# Designing a minibinder for glutamyl-tRNA amidotransferase

The target is a protein from Pseudomonadota annotated as glutamyl-tRNA amidotransferase, and the sequence shown may be a single domain of it. The site is almost entirely helical, mixing charged and polar side chains with alanines and a few larger hydrophobic residues.

Target sequence: MSSLKLRLKEDQKAAMRAKAKSLLAVIRQINAAIKQIEIDQRIELDDVGVVTVLNKMVKQRRDSITQYEAAERQELADQEKLELDVIATYLPQPLSPAEIEAVIEEVVTKTGANSMQDMGKVMGQIKAKVEGRADMGDVSKLIKARLSN

The starting binder has 63 residues and meets the site with two helices.

Starting sequence: SREEILEAIFNALVDLLAELRERERRMEADPDPDPEAARRLDAALRAVNRAIEAVMQELQRQQ

All structures and changes in binding here are computed, not measured. Each variant makes one replacement in the reference, the best design so far, and is compared with it.

## F10D

F10, on the binder's first helix, rests against target A70 and A71. What happens with aspartate there?

Predicted affinity falls sharply, and the variant has no reliable pose. A short, charged side chain is probably a poor cover for the alanines' methyl groups.

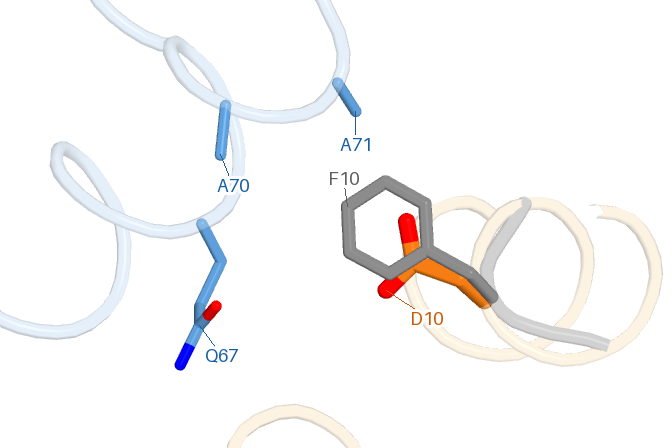
F10D beside target Q67, A70 and A71, with the old side chain gray, the new one orange and target residues blue. The close-ups each come from a single predicted structure, whose polar contacts are dashed; the text counts only contacts that most of the models share.

## E28Q

Binder E28, also on the first helix, lies against target Q29. What if it keeps its shape but loses its charge?

The result is a large predicted loss. The binder adopts a different pose, with its Q28 against target Y68, so the loss may reflect the whole rearrangement more than the local chemistry.

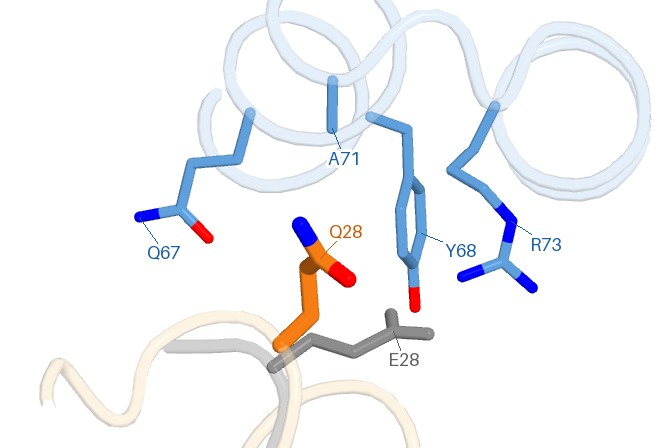
E28Q, with the two designs overlaid, near target Q67, Y68, A71 and R73.

## N49F

N49, on the binder's second helix, only grazes target Q67. How does phenylalanine compare?

Predicted affinity increases, and this variant becomes the reference. The ring lies against target Q60, D63 and S64. Even polar residues have carbon atoms to pack against, and the ring probably covers surface that asparagine leaves open.

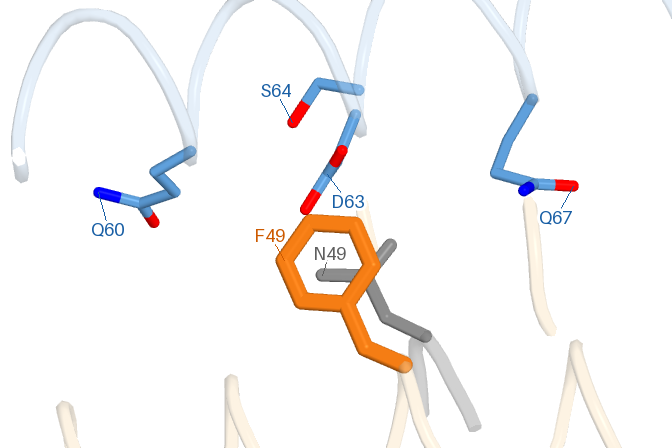
N49F among target Q60, D63, S64 and Q67.

## N11H

Binder N11, on the first helix, makes only glancing contact with target A71. What does histidine do here?

It is predicted to be helpful, and the reference now carries N49F and N11H. Histidine settles against that same alanine, its flat ring likely offering a broader contact than the amide.

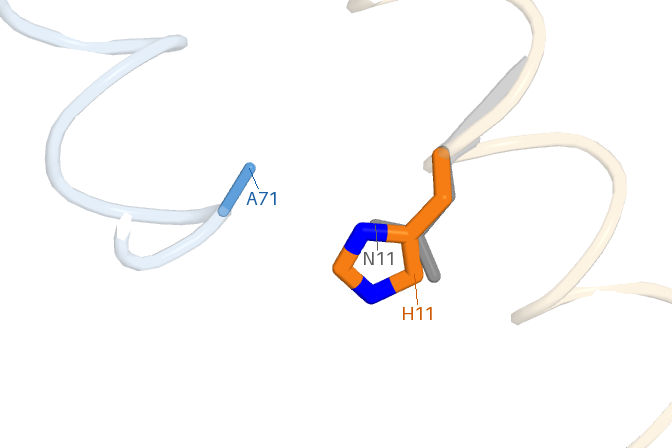
N11H next to target A71.

## F10H

Binder F10 covers target A70 and A71. How does a smaller, more polar ring fare?

Predicted affinity decreases. Histidine reaches only A71, while binder H11 loses target A71 and binder L17 loses target S64. Together with F10D, this suggests that the position needs a large nonpolar face.

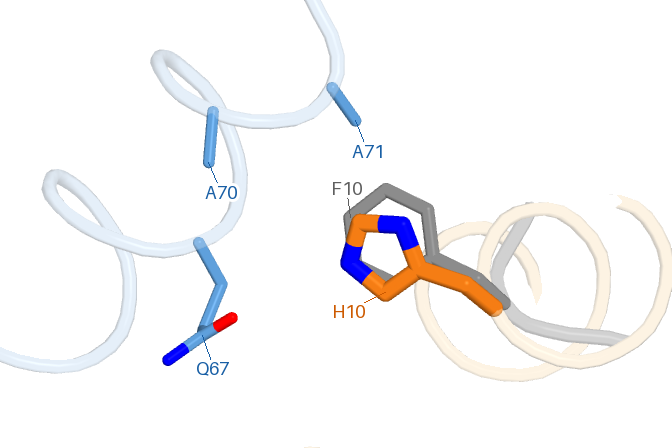
F10H beside target Q67, A70 and A71.

## F49Y

Binder F49 sits against target Q60, D63 and S64. What comes of adding a hydroxyl to its ring?

The replacement is predicted to be harmful. Tyrosine still contacts target D63 and S64, and it forms hydrogen bonds to S64 and the backbone of Q60, but binder L17 loses target S64. The new bonds may not repay the cost of taking water away from the hydroxyl.

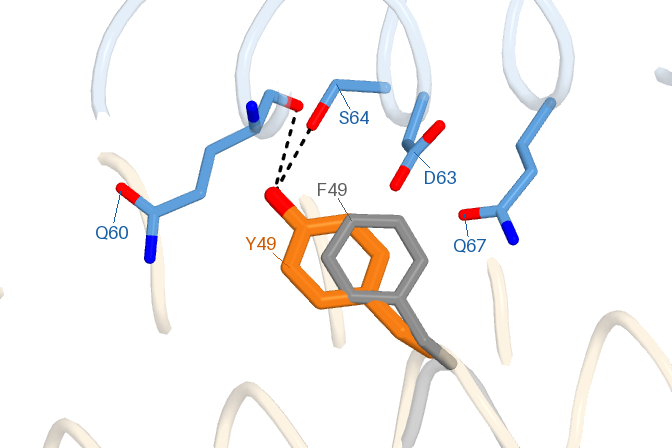
F49Y among target Q60, D63, S64 and Q67.

## I52K

I52, on the binder's second helix, leans on target Q67. What follows from placing lysine there?

Predicted affinity drops steeply, and no dependable pose emerges. A flexible, charged chain probably cannot reproduce the compact hydrophobic packing of isoleucine.

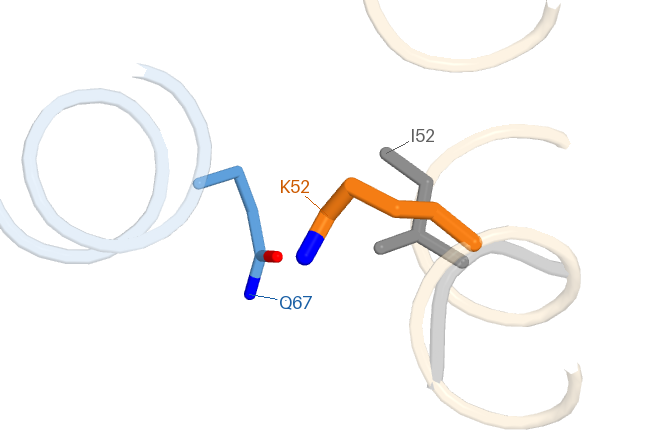
I52K near target Q67, with the two designs overlaid.

## A18N

A18, on the binder's first helix, nestles against target Y68 and L76. How does asparagine affect this contact?

It brings a large predicted loss and leaves the binder's placement uncertain. The larger, polar side chain may crowd a snug hydrophobic spot.

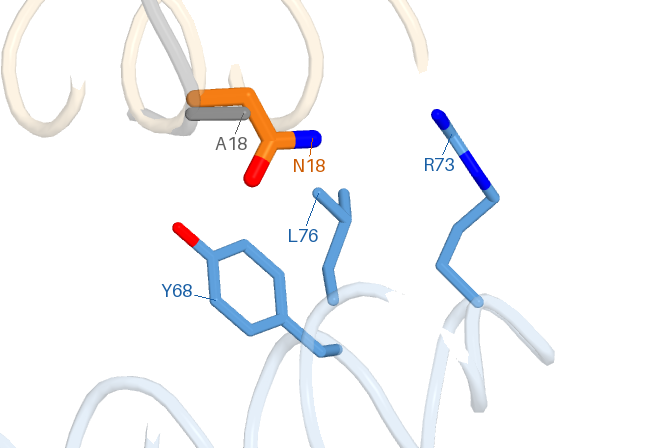
A18N near target Y68, R73 and L76, with the two designs overlaid.

## R21S

R21, on the binder's first helix, forms salt bridges with target E80 and E83 but also lies near the positive target R61. What is the net effect of serine?

Predicted affinity falls a long way, with no convincing pose. Losing the salt bridges likely outweighs any relief from repulsion.

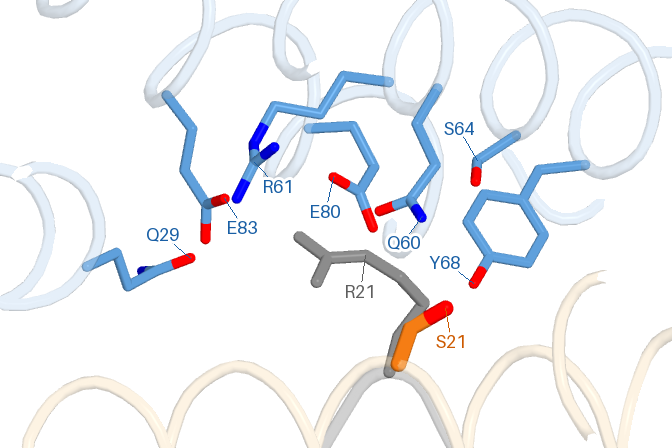
R21S near target R61, E80 and E83, with the two designs overlaid.

## L45I

L45, on the binder's second helix, just brushes target Q60. What changes with its isomer, isoleucine?

The swap is predicted to be harmless but no improvement, so the reference stays. Isoleucine brushes Q60 in turn. Binder L17 loses target S64 here too, so that loss alone probably does not explain the other outcomes.

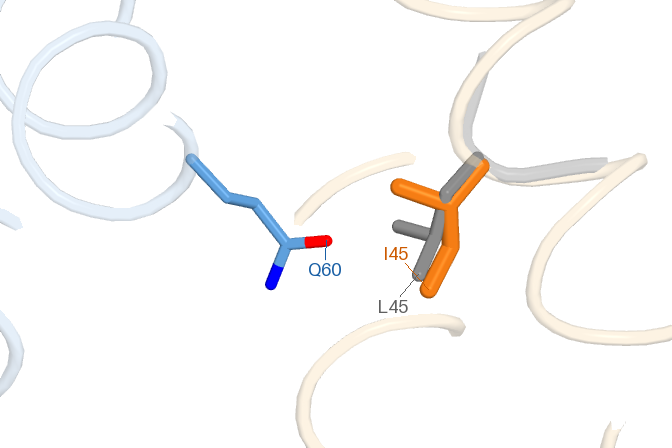
L45I beside target Q60.

## P35L

P35, on the binder's second helix, touches target I39 and has a backbone hydrogen bond to target Q36. How does leucine compare?

Predicted affinity decreases. Leucine contacts both residues, but the hydrogen bond disappears, as does the contact between binder L17 and target S64. Proline's rigidity may hold the backbone in position for that bond.

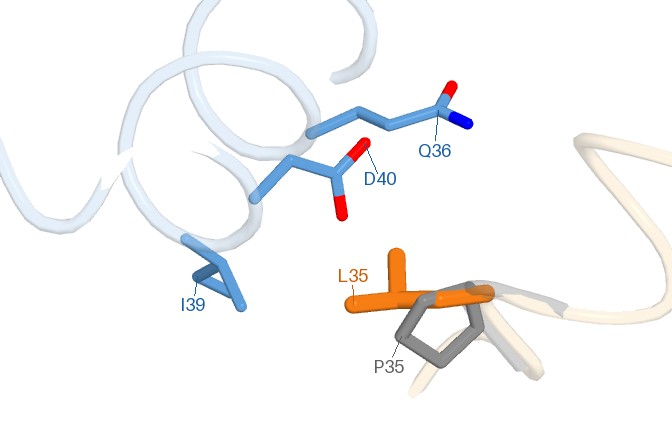
P35L near target Q36, I39 and D40.

## E28L

In the current reference, binder E28 meets target Q29 and A32. What does a hydrophobic side chain do there?

It is predicted to be very harmful. Leucine keeps only Q29, and binder L17 loses target S64. Its branched, nonpolar tip may fit this partly polar spot poorly, though the contacts hardly explain so large a loss.

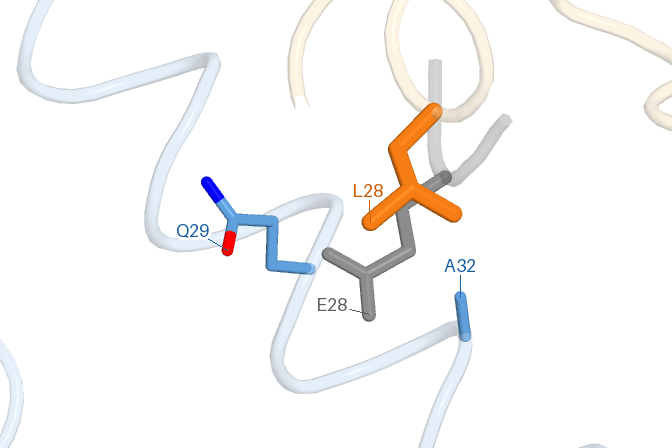
E28L beside target Q29 and A32.

## R25S

R25, on the binder's first helix, lies along target Q79 and pairs with target E80 and E83. What if it becomes serine?

A large predicted loss follows, and the pose becomes unreliable. Serine has neither the reach nor the charge for those salt bridges, which is the likely cause.

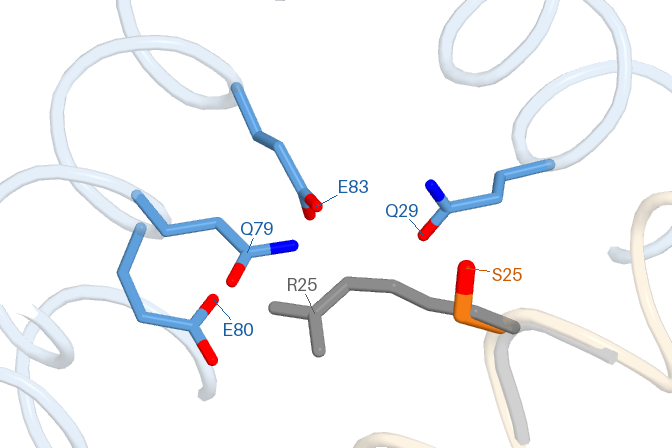
R25S near target Q29, Q79, E80 and E83, with the two designs overlaid.

## R21Q

Binder R21 pairs with target E80 and E83, close to target R61. How does glutamine, longer than serine but also neutral, fare?

Predicted affinity again falls sharply, without a trustworthy pose. Length and hydrogen bonding capacity apparently cannot stand in for arginine's charged tip.

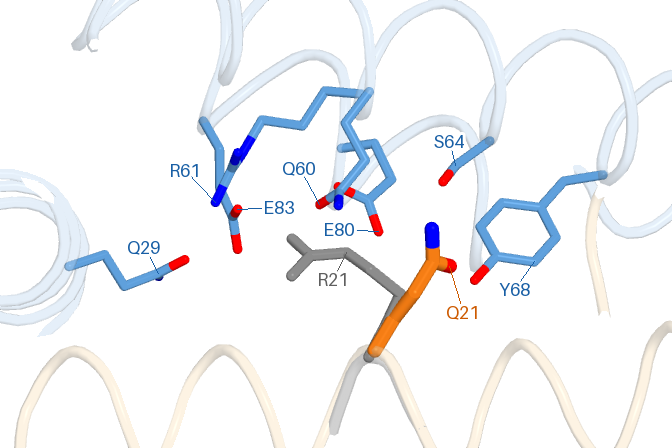
R21Q near target R61, E80 and E83, with the two designs overlaid.

## R25Q

Binder R25 shares those target glutamates and also touches target Q79. What does glutamine do at this position?

Predicted affinity decreases greatly, and no clear pose is found. All the neutral replacements at binder positions 21 and 25 suggest that this acidic patch needs both positive charges.

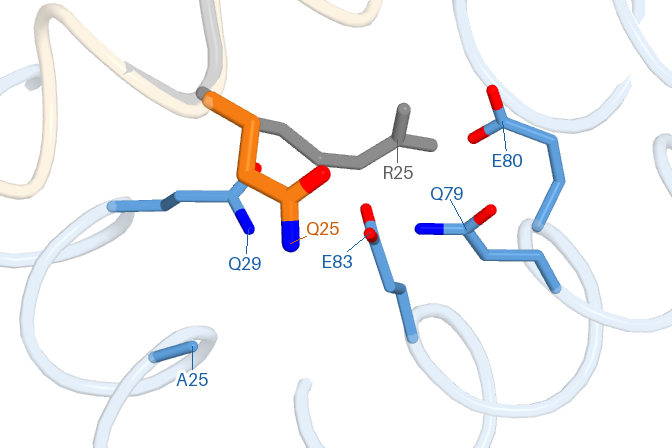
R25Q near target Q79, E80 and E83, with the two designs overlaid.

## D42H

D42, on the binder's second helix, scarcely reaches target Q60. What happens with histidine?

There is a large predicted loss. The pose shifts, histidine finds no stable target partner, and binder L17 loses target S64. The faint original contact does not explain why this position is so sensitive.

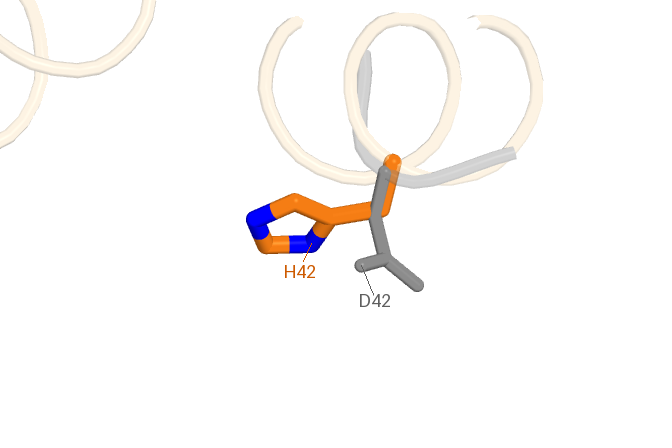
D42H, with the two designs overlaid and no target residue close enough to draw.

## E28Q with H11 and F49

Binder E28 contacts target Q29 and A32 in a reference that now includes H11 and F49. How does glutamine fare in this setting?

Predicted affinity rises, and the variant becomes the reference. Glutamine keeps both contacts, perhaps at a lower cost than partly burying a charge. The same replacement gives a large predicted loss in the starting design, so H11, F49 or both may steady the pose enough for it to help.

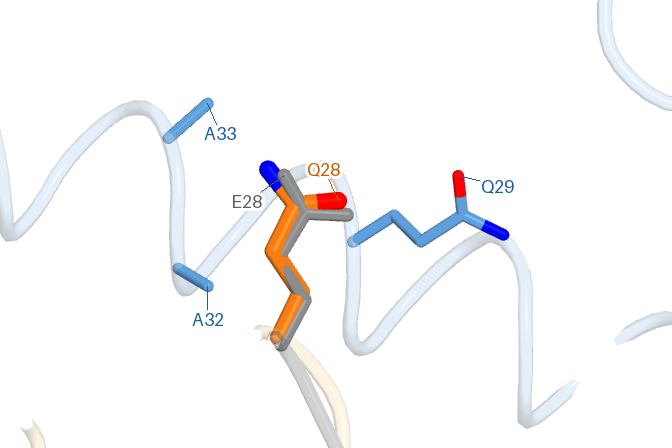
E28Q beside target Q29, A32 and A33.

## L16Q

L16, on the binder's first helix, has no lasting contact with the target. What does glutamine change?

Predicted affinity is about the same, and the replacement is not kept. Glutamine also stays clear of the target, which probably explains the tolerance.

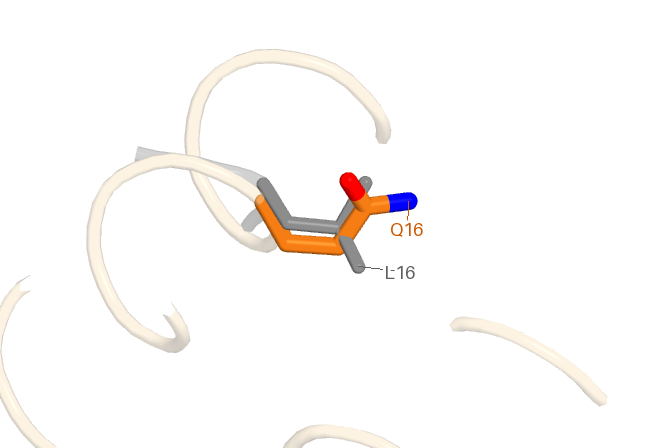
L16Q, with no target residue close enough to draw.

## A38L

A38, on the binder's second helix, lightly touches target Q36. What is the effect of a larger side chain?

There is no clear predicted gain or loss, and the reference stands. Leucine packs more fully against Q36, but that added contact seems to contribute little.

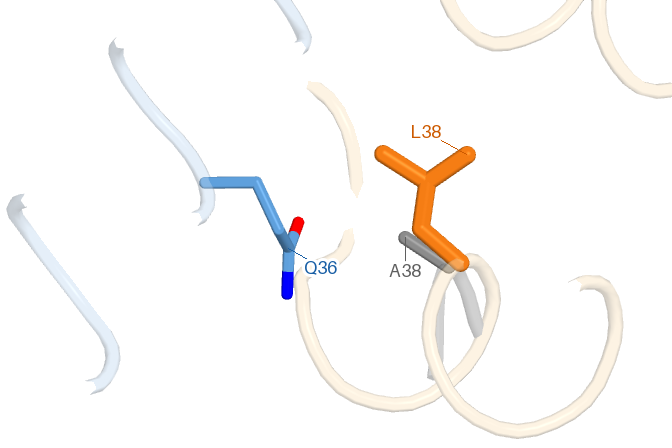
A38L next to target Q36.

## The resulting design

The best design combines N49F, N11H and E28Q. Its predicted affinity is far above that of the starting binder, and its interface is modelled with confidence.

Final sequence: SREEILEAIFHALVDLLAELRERERRMQADPDPDPEAARRLDAALRAVFRAIEAVMQELQRQQ

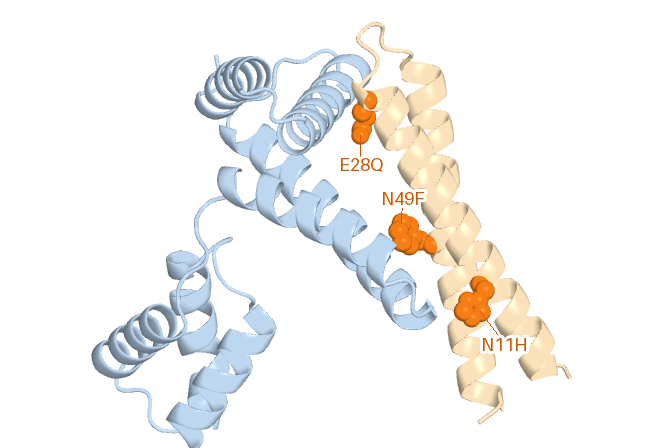
The final complex, with the target pale blue, the binder pale orange and side chains that differ from the start as orange spheres.

## What this target wants from a binder

On the binder's first helix, the predictions favor arginine at positions 21 and 25 facing target E80 and E83, a large nonpolar ring at 10 over target A70 and A71, and a small side chain at 18 against target Y68 and L76. Histidine suits position 11, and glutamine suits 28 when H11 and F49 are present. Binder V14 and L17 also contact target Y68, while binder D15 and R39 pair with target R73 and D40 respectively, though these positions are untested.

On the second helix, the predictions favor phenylalanine at 49 across target Q60, D63 and S64, isoleucine at 52 against target Q67, proline at 35 and aspartate at 42. Binder positions 16, 38 and 45 tolerate the replacements tried.

The predictions argue against neutralizing binder R21 or R25, putting polar or charged groups at 10, 18, 49 or 52, and placing leucine at 28 or 35 or histidine at 42. They favor judging each replacement within the design that will carry it, since an added contact or hydrogen bond does not guarantee a predicted gain.